User: The target is a LuxR family transcriptional regulator from Cryobacterium: MDVLTEREIEVLRSVAHGCSTAEIAAGLFISYAATKTHVRLLLTKLSARDRAQLVVLAFENSNVSPETPDARRHS

The starting binder is an antibody Fv: VH: QVKLQQSGAEFVKAGASVKLSCKTSGYSISDQDIHWVKQSPGQGLEWIGEIDNYEDIINYNQKFKGKATLTVDKSSSTAYMHLNSLTSEDSAVYYCTSQVNTTDSWGQGTTVTVSS VL: DIELTQSPLSLPVSLGDQASISCTSSQSLVDRDGNLFLHWYLQKPGQSPKLLIYTASNRESGVPDRFSGSGSGTDFTLKISRVEAADLGIYFCSQNMEDPLTFGGGTKLEIK

Predicted starting complex, target first:
Amino acid sequence: MDVLTEREIEVLRSVAHGCSTAEIAAGLFISYAATKTHVRLLLTKLSARDRAQLVVLAFENSNVSPETPDARRHS
Amino acid sequence: QVKLQQSGAEFVKAGASVKLSCKTSGYSISDQDIHWVKQSPGQGLEWIGEIDNYEDIINYNQKFKGKATLTVDKSSSTAYMHLNSLTSEDSAVYYCTSQVNTTDSWGQGTTVTVSS
Amino acid sequence: DIELTQSPLSLPVSLGDQASISCTSSQSLVDRDGNLFLHWYLQKPGQSPKLLIYTASNRESGVPDRFSGSGSGTDFTLKISRVEAADLGIYFCSQNMEDPLTFGGGTKLEIK
């Protein structure tokens, strides 16, 4: 895994905890559009196909506790 | 690869409405963020709004609230944009675009021509 | 709304030349952590726009390394080191730091 910045780690943890884009934006005090840019950058940096794979990578790298809120899933 | 196929050109009279379609393939529409963009001669590119199909959220440019309505039919993998009360100022090329993971894909555009 | 101003409006070049396009934002497009929210698109004649550069300096997949982006704050530059015929068209900058998303007015890269 590439080295992540503090902001990238915060976004990854939020995604893994099941936070919506709006919740991440509010929690990090950034816009909805900027939040989607951060997710896109994480997908690129981690070579992940989608947000579900980001969650997997977060737990595999011990970035997140399993007691997090429900994650959104895509089919 | 995400592919976007837009509906054909529209030739309509002022005051009418039109519904444009944008069919996606190659990736689940539920994972796509679909944006709509207007390109007018001399006015360049204007963002109309988006549907975030993962979160089921719709955001509009305030300029287009009341003019444009964005919807999606996930079962047919098709996004739609309804434009009401058309005027000559609505004559433009309209694009749908999809952002999924790192991909930024654009449809071929739909030309709308409004006659008086 | 964040206004993006591009310069020049028209840029005539010979093939093999370097080209440089400027985009200036009415507000800073950098956040507290140094992240940049300025992107570049190319629209070739008769085609839809295509993303070239995201976050000021990162090339989209398949974009040749003769394209480079730079800048921060309010001032951004796109450079093409050796212009090829395939590079001709209209270049747009765009921002997604704030809604509504906005675009620059465009720079037409054309043959002298």
């Amino acid at each position: 895994m590439d080295v992540l910045t503090e902001r990238e780690i915060e976004v990854l943890r939020s995604v893994a905890h099941g936070c919506s884009t709006a919740e991440i934006a509010a929690g990090l005090f950034i816009s909805y559009a900027a939040t989607k840019t951060h997710v896109r950058l994480l997908l690129t940096k981690l070579s992940a196909r989608d947000r579900a794979q980001l969650v997997v990578l977060a737990f595999e790298n011990s970035n997140v506790s399993p007691e997090t809120p429900d994650a959104r899933r895509h089919s | 690869q995400v592919k976007l196929q837009q509906s054909g050109a529209e030739f309509v009279k002022a005051g009418a409405s039109v519904k444009l379609s944008c069919k996606t393939s190659g990736y689940s529409i539920s994972d796509q963020d679909i944006h709509w963009v207007k390109q007018s001669p001399g006015q360049g590119l204007e963002w109309i709004g988006e549907i975030d199909n993962y979160e089921d959220i719709i955001n509009y440019n305030q300029k287009f609230k009341g003019k444009a309505t964005l919807t999606v039919d996930k079962s047919s993998s098709t996004a739609y944009m309804h434009l009401n009360s058309l005027t000559s100022e609505d004559s433009a090329v309209y694009y749908c675009t999809s952002q999924v993971n790192t991909t930024d894909s654009w449809g071929q555009g739909t030309t709308v021509t409004v006659s008086s | 709304d964040i206004e993006l101003t591009q310069s020049p409006l028209s840029l005539p070049v010979s093939l093999g030349d370097q080209a440089s396009i400027s985009c200036t934002s009415s507000q800073s497009l950098v956040d507290r952590d140094g992240n940049l929210f300025l992107h570049w698109y190319l629209q070739k004649p008769g085609q839809s726009p295509k993303l070239l550069i995201y976050t000021a300096s990162n090339r989209e997949s398949g974009v040749p390394d003769r394209f480079s982006g730079s800048g921060s704050g309010t001032d951004f530059t796109l450079k093409i080191s050796r212009v090829e015929a395939a590079d001709l068209g209209i270049y747009f900058c765009s921002q997604n730091m704030e809604d509504p998303l906005t675009f620059g007015g465009g720079t037409k890269l054309e043959i002298k």

Where do they meet?

Expert: All the structures and binding outcomes here come from computation, and none is measured. Numbering is sequential along each chain, with H: marking the heavy chain, L: the light chain and no prefix the target.

The site is mostly helical. The acidic H:Asp33, H:Glu50 and H:Asp52 form salt bridges with Lys36, H:Glu55 pairs with Arg51, and CDR-H3 rests against Leu43, Thr44 and Arg49. The light chain covers Ala34, Thr37, His38 and Leu41, while L:Asp33 pairs with Arg7. Each round is compared with the parent sequence, meaning the best design up to that point.

User: What does H:S30H + L:D31E do?

Expert: The pair is predicted to be beneficial, and both edits enter the parent sequence. In CDR-L1, L:Asp31 only grazes Arg7 and His38. Glutamate, a methylene longer, forms a salt bridge with Arg7 and lies against His38, while L:Asp33 and L:Asn35 give up those respective contacts. Neither serine nor histidine at H:30, in CDR-H1, has a lasting contact with the target. The longer acid is a plausible explanation, but the edits are not tested apart.

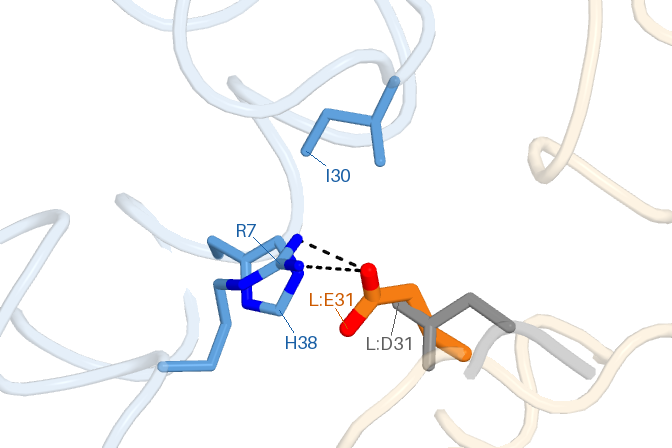
L:D31E beside Arg7, Ile30 and His38, with the old side chain gray, the new one orange and target residues blue. Each close-up shows one of several predicted models, with close polar atoms joined by dashes; the text counts only contacts that most of the models share.

User: How about H:E50N + H:Q99W?

Expert: This is predicted to be deleterious, so the parent sequence stays. Asparagine at H:50, in CDR-H2, loses the salt bridge to Lys36. In CDR-H3, H:Gln99 brushes Arg40, and the bulky tryptophan finds no stable contact. Removing a charge partner of Lys36 may be the cost, though either edit could contribute.

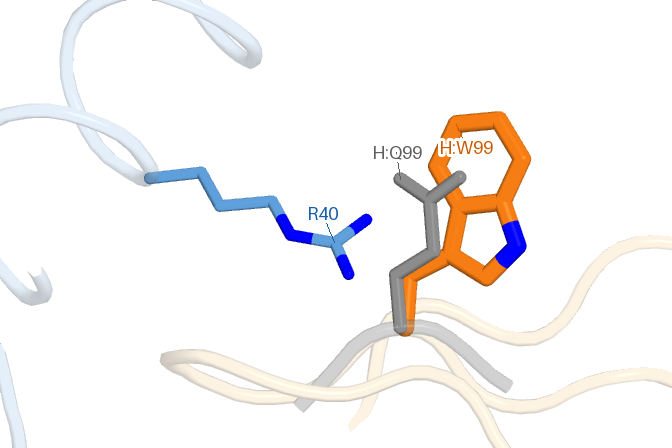
H:Q99W shown with target Arg40.

User: And H:D104H + L:F37I?

Expert: The combination is predicted to be deleterious and is dropped. L:Phe37, in CDR-L1, spreads over Ala34, Thr37 and His38, whereas isoleucine keeps only Thr37, although L:Asn96 gains packing against Ala33. H:104, in CDR-H3, skims Arg40 with either side chain. The branched isoleucine may cover the helix less well than a flat ring, but this round cannot separate the edits.

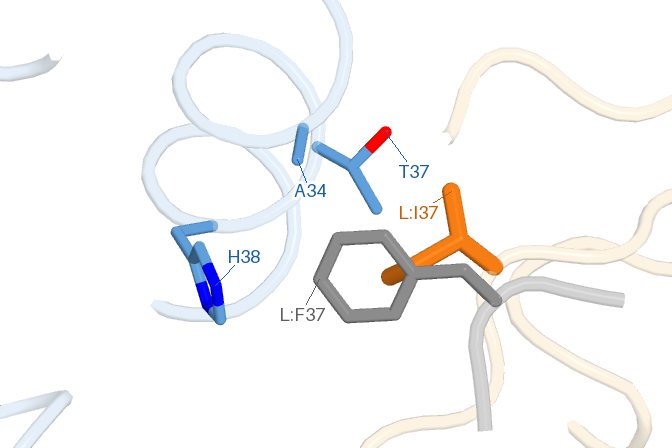
L:F37I with target Ala34, Thr37 and His38.

User: What happens with L:F37L alone?

Expert: It is predicted to be deleterious, and phenylalanine stays. Leucine holds on to Ala34 and Thr37 but no longer packs against His38. Hydrophobic character alone seems insufficient here, which suggests that shape matters.

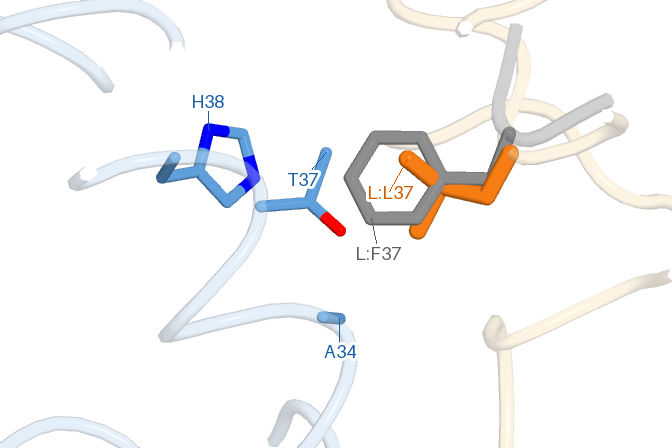
L:F37L with target Ala34, Thr37 and His38.

User: What comes of H:T102L?

Expert: The edit is predicted to be neutral and is not kept. This CDR-H3 threonine sits against Leu43 and Thr44, while leucine lies against Arg40 and Leu41. One patch of packing appears to be traded for another of similar worth.

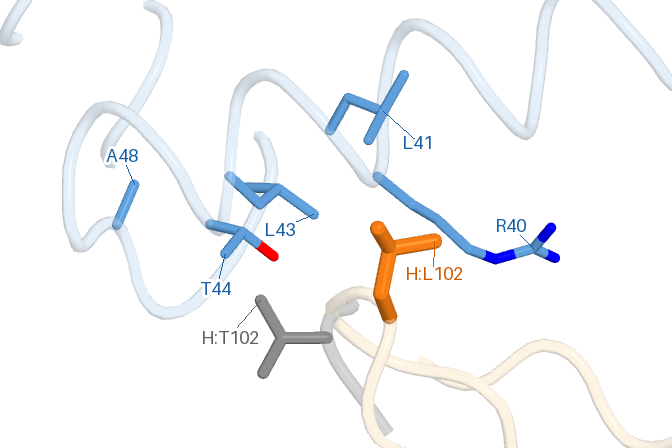
H:T102L among target Arg40, Leu41, Leu43, Thr44 and Ala48.

User: How does L:E31L + L:E98F fare?

Expert: It is predicted to be strongly deleterious and is discarded. In the parent sequence, L:Glu31 pairs with Arg7 and rests on His38, and L:Glu98, in CDR-L3, just reaches Ser31. The variant cannot be placed reliably on the target, so its contacts are unknown. Leucine cannot form the salt bridge, but both edits replace an acid with a hydrophobic group, and neither can be blamed alone.

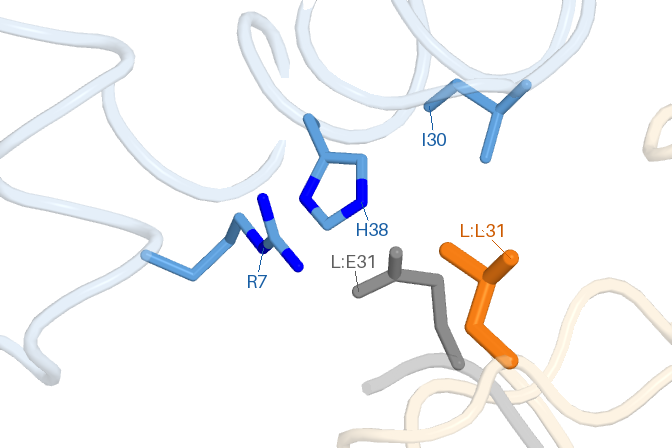
L:E31L shown with target Arg7, Ile30 and His38.

User: What about H:N101G?

Expert: This one is predicted to be neutral, leaving the parent sequence unchanged. H:Asn101, in CDR-H3, packs against Leu43 and Arg49 and hydrogen bonds to the Arg49 backbone. Glycine has only glancing contact with those residues and Arg40, while L:Asn96 gains packing on Thr37. The asparagine's contacts may be worth little, or their loss may be offset.

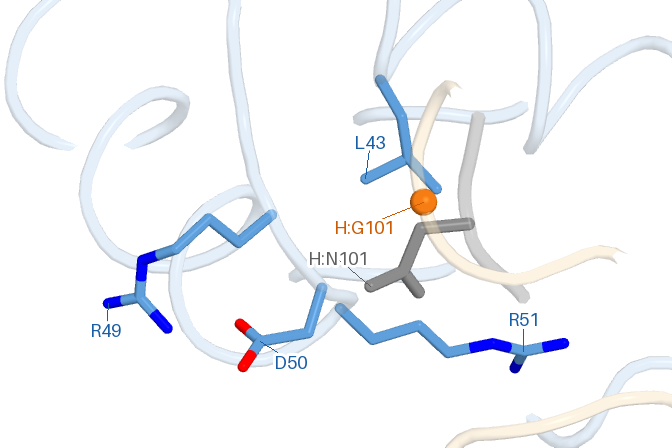
H:N101G near target Leu43, Arg49, Asp50 and Arg51.

User: What is the effect of H:E55D?

Expert: Shortening this CDR-H2 acid is predicted to be neutral, and glutamate remains. Both residues pack against Ser20 and Thr21 and hydrogen bond to the side chain and backbone of Thr21. Aspartate loses the Arg51 salt bridge but adds a hydrogen bond to Tyr32, which may compensate.

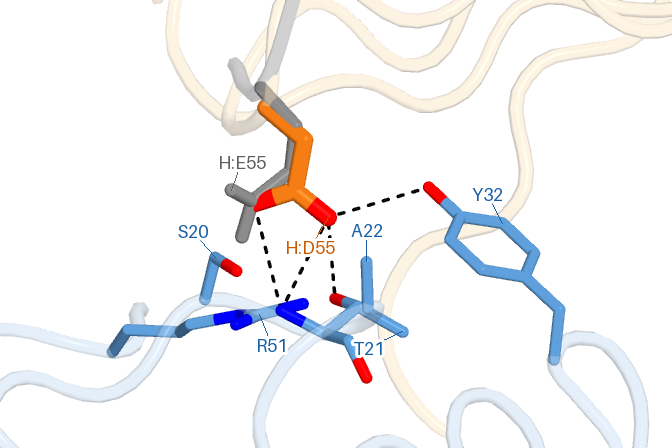
H:E55D with target Ser20, Thr21, Ala22, Tyr32 and Arg51.

User: And L:F37N?

Expert: Asparagine is predicted to be deleterious and is rejected. The ring's packing across Ala34, Thr37 and His38 dwindles to a faint touch on Ala34, and L:Thr55 comes away from Leu41. L:Asp33 regains its Arg7 salt bridge, L:Asn35 returns to His38, and L:Arg32 no longer sits close to the like charge of Arg7. These changes apparently cannot make up for a small polar group replacing the ring.

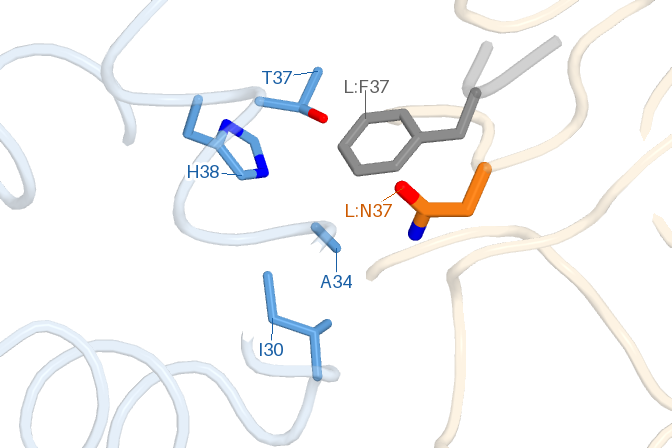
L:F37N with target Ile30, Ala34, Thr37 and His38.

User: How does H:Y27F turn out?

Expert: It is predicted to be neutral and is not carried forward. This CDR-H1 tyrosine lightly touches Arg49 and Asp50, and phenylalanine has no persistent contact. The hydroxyl seems to contribute little in this parent sequence.

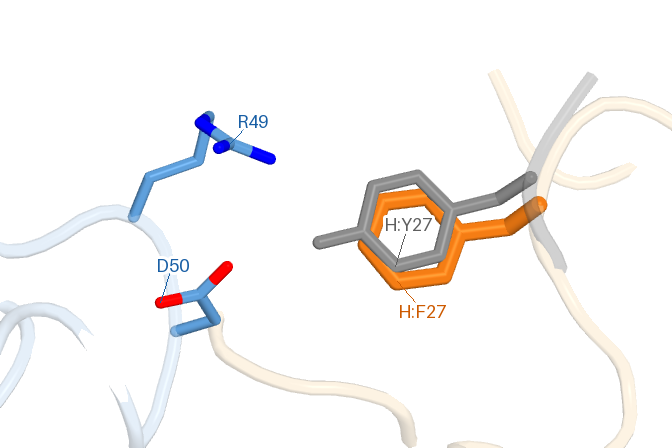
H:Y27F near target Arg49 and Asp50.

User: What does L:D33M + L:E60H do?

Expert: Together they are predicted to be deleterious, and neither is kept. L:Asp33, in CDR-L1, hydrogen bonds to Thr5 and the Arg7 backbone and packs against Arg7. Methionine retains only the packing. L:Glu31 also loses its Arg7 salt bridge, although L:Asn35 gains packing and a hydrogen bond with His38. L:60, in CDR-L2, has no regular contact before or after. A disturbed polar network around Arg7 is a reasonable guess, with each edit's share unresolved.

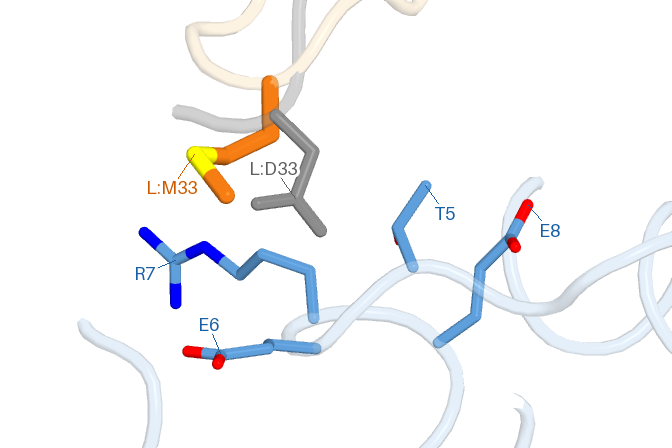
L:D33M beside target Thr5, Glu6, Arg7 and Glu8.

User: What about L:N35T?

Expert: On this parent sequence it is predicted to be neutral, so asparagine stays. The CDR-L1 asparagine makes marginal contact with Glu8, His38 and Leu41. Threonine settles against His38, without a clear advantage.

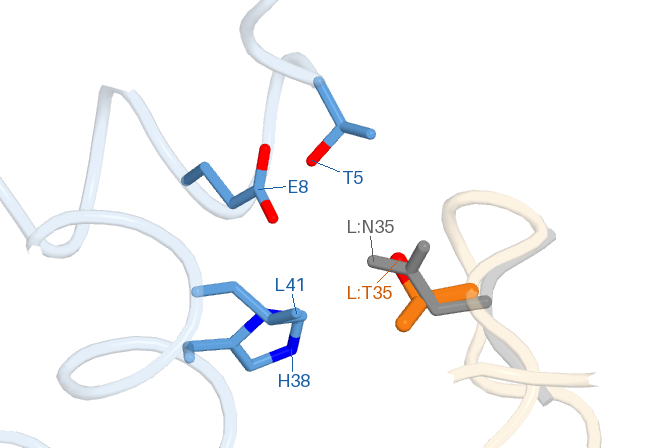
L:N35T with target Thr5, Glu8, His38 and Leu41.

User: And H:T103Y?

Expert: Tyrosine is predicted to be neutral and is not adopted. Either residue at this CDR-H3 position merely grazes Arg40, so the larger ring finds no extra packing on the target.

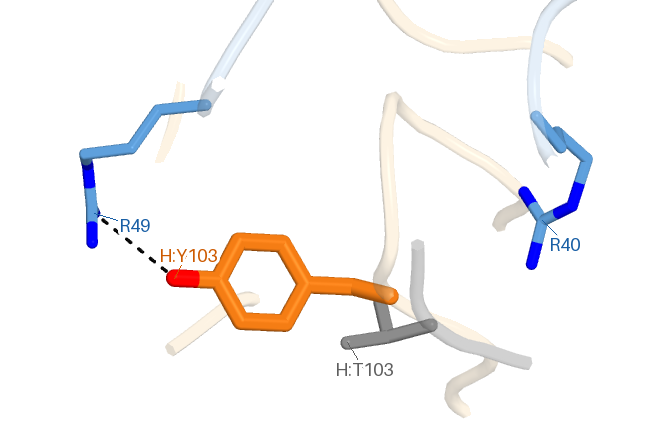
H:T103Y near target Arg40 and Arg49.

User: How does L:F37W fare?

Expert: The edit is predicted to be deleterious, and the parent sequence keeps phenylalanine. Tryptophan preserves packing on Ala34, Thr37 and His38 and extends to Leu41, so the contacts do not explain the result. Taken with isoleucine, leucine and asparagine, it suggests a space suited to the particular size and shape of a phenyl ring.

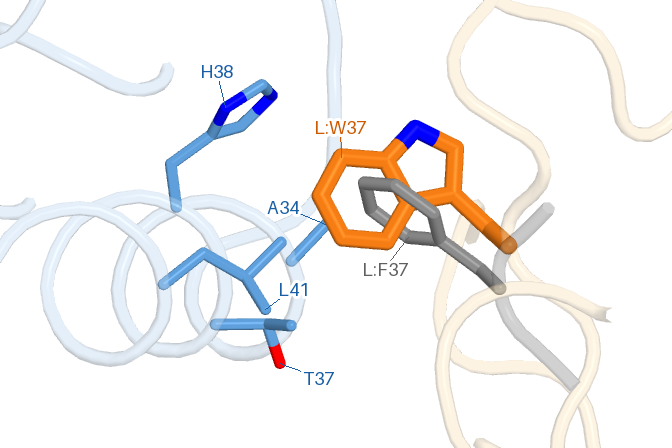
L:F37W with target Ala34, Thr37, His38 and Leu41.

User: What happens with H:E55A + L:E31Q?

Expert: This pair is predicted to be strongly deleterious and is set aside. In the parent sequence, H:Glu55 engages Ser20, Thr21 and Arg51, and L:Glu31 engages Arg7 and His38. No trustworthy arrangement of the complex emerges for the variant. Alanine has no polar side chain, and glutamine has roughly glutamate's shape without its charge. Losing acids at separate parts of the site may explain the result, but their individual costs are unknown.

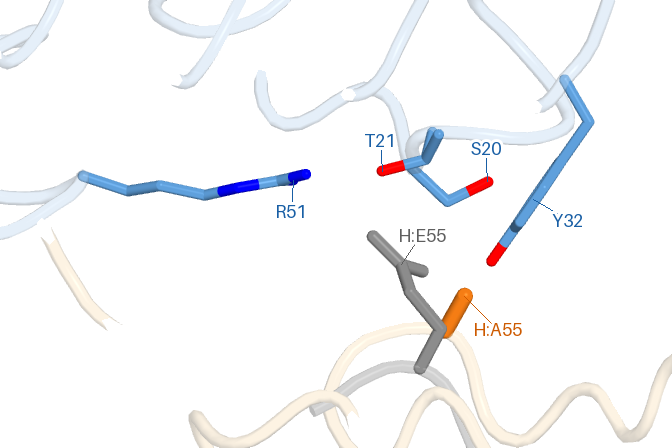
H:E55A shown with target Ser20, Thr21, Tyr32 and Arg51.

User: What comes of L:D99F?

Expert: It is predicted to be beneficial and joins the parent sequence. In CDR-L3, aspartate hardly reaches Ala33, whereas phenylalanine packs against both Tyr32 and Ala33. An aromatic ring probably suits that largely nonpolar surface better than a carboxylate does.

Shifts elsewhere may contribute too. H:Asp33 gains a salt bridge with Arg40 while losing its packing on Lys36, L:Asn35 hydrogen bonds to Glu8, and the L:Asn96 backbone hydrogen bonds to Thr37.

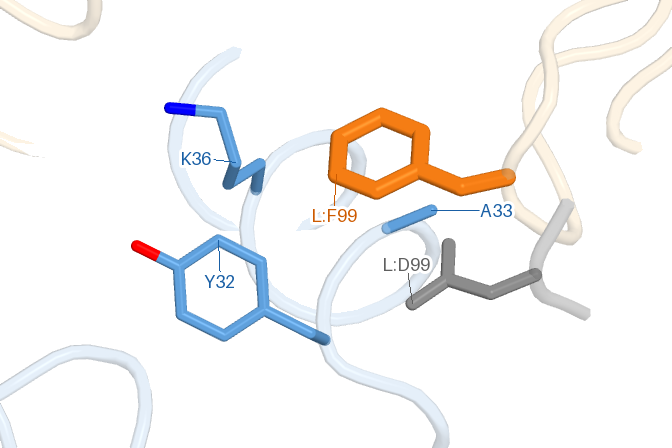
L:D99F beside target Tyr32, Ala33 and Lys36.

User: What does L:N35T do on this parent sequence?

Expert: Here it is predicted to be beneficial, and it is carried forward. Asparagine's hydrogen bond to Glu8 gives way to threonine packing on His38. L:Asp33 loses its contacts with Thr5, and L:Arg32 is no longer close to Arg7, which may ease repulsion between positive charges.

Threonine also packs on His38 in the earlier, neutral round, so that contact alone is not the explanation. The parent sequences differ only by L:D99F, which suggests that the value of one edit depends on how the rest of the interface sits.

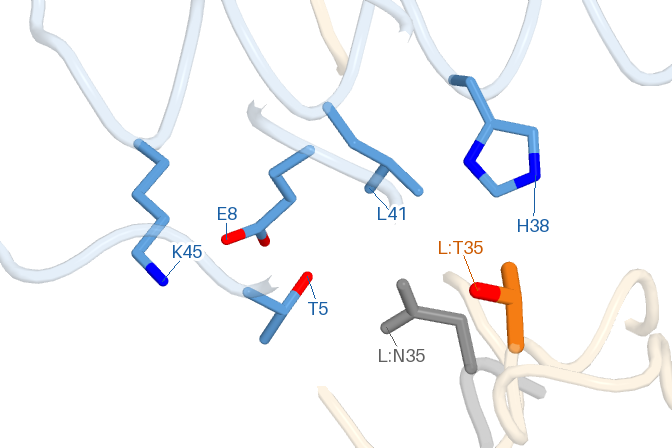
L:N35T with target Thr5, Glu8, His38, Leu41 and Lys45.

User: How about H:E55D + H:T102V?

Expert: The combination is predicted to be neutral and is not retained. Aspartate hydrogen bonds to Thr21 and newly to Tyr32, but gives up the Arg51 salt bridge, the bond to the Thr21 backbone and the packing on Ser20 and Thr21. Valine, similar in shape to threonine, keeps the packing on Arg40, Leu41 and Thr44 and its own backbone's bond to Thr44, losing only the hydroxyl's bond. The contacts do not show why these losses cost so little.

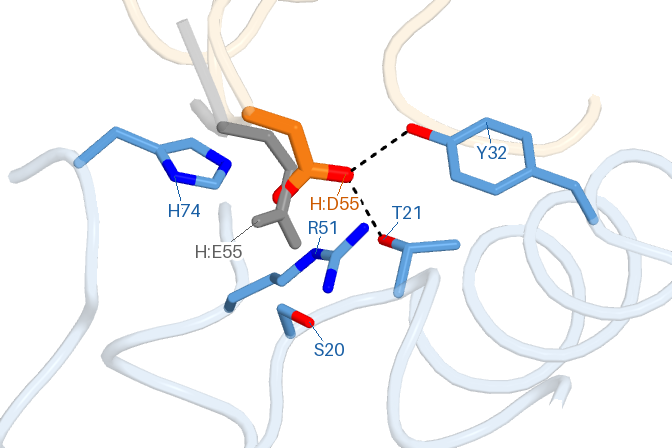
H:E55D with target Ser20, Thr21, Tyr32, Arg51 and His74.

User: Which design is best overall?

Expert: The best carries H:S30H + L:D31E + L:N35T + L:D99F. It is predicted to be far better than the start, with moderate confidence in the modelled interface.

Its sequence is: VH: QVKLQQSGAEFVKAGASVKLSCKTSGYSIHDQDIHWVKQSPGQGLEWIGEIDNYEDIINYNQKFKGKATLTVDKSSSTAYMHLNSLTSEDSAVYYCTSQVNTTDSWGQGTTVTVSS VL: DIELTQSPLSLPVSLGDQASISCTSSQSLVERDGTLFLHWYLQKPGQSPKLLIYTASNRESGVPDRFSGSGSGTDFTLKISRVEAADLGIYFCSQNMEFPLTFGGGTKLEIK

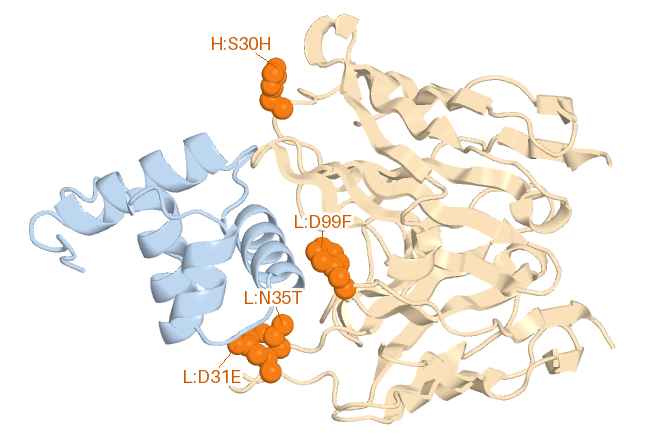
The whole final complex, with the target pale blue, the binder pale orange and side chains that differ from the start as orange spheres.

User: What does this target want from a binder?

Expert: The predictions favor acids facing the target's basic residues. L:Glu31 pairs with Arg7, H:Asp33, H:Glu50 and H:Asp52 gather around Lys36, and H:Asp33 also reaches Arg40. At H:55, either glutamate or aspartate serves, each hydrogen bonding to Thr21.

They also favor well-fitted packing along Tyr32 to Leu41: phenylalanine at L:99 against Tyr32 and Ala33, phenylalanine at L:37 over Ala34 and Thr37, and, with L:Phe99 present, threonine at L:35 against His38. L:Tyr54 and L:Thr55 cover Leu41, though neither is varied. H:101 to H:103 tolerate the replacements tried, with no predicted gain.

The clearest thing to avoid is replacing L:Phe37, since aliphatic, polar and larger aromatic side chains are all disfavored. The predictions also argue against removing the acids at L:31, L:33, H:50 and H:55, although that evidence comes entirely from paired edits.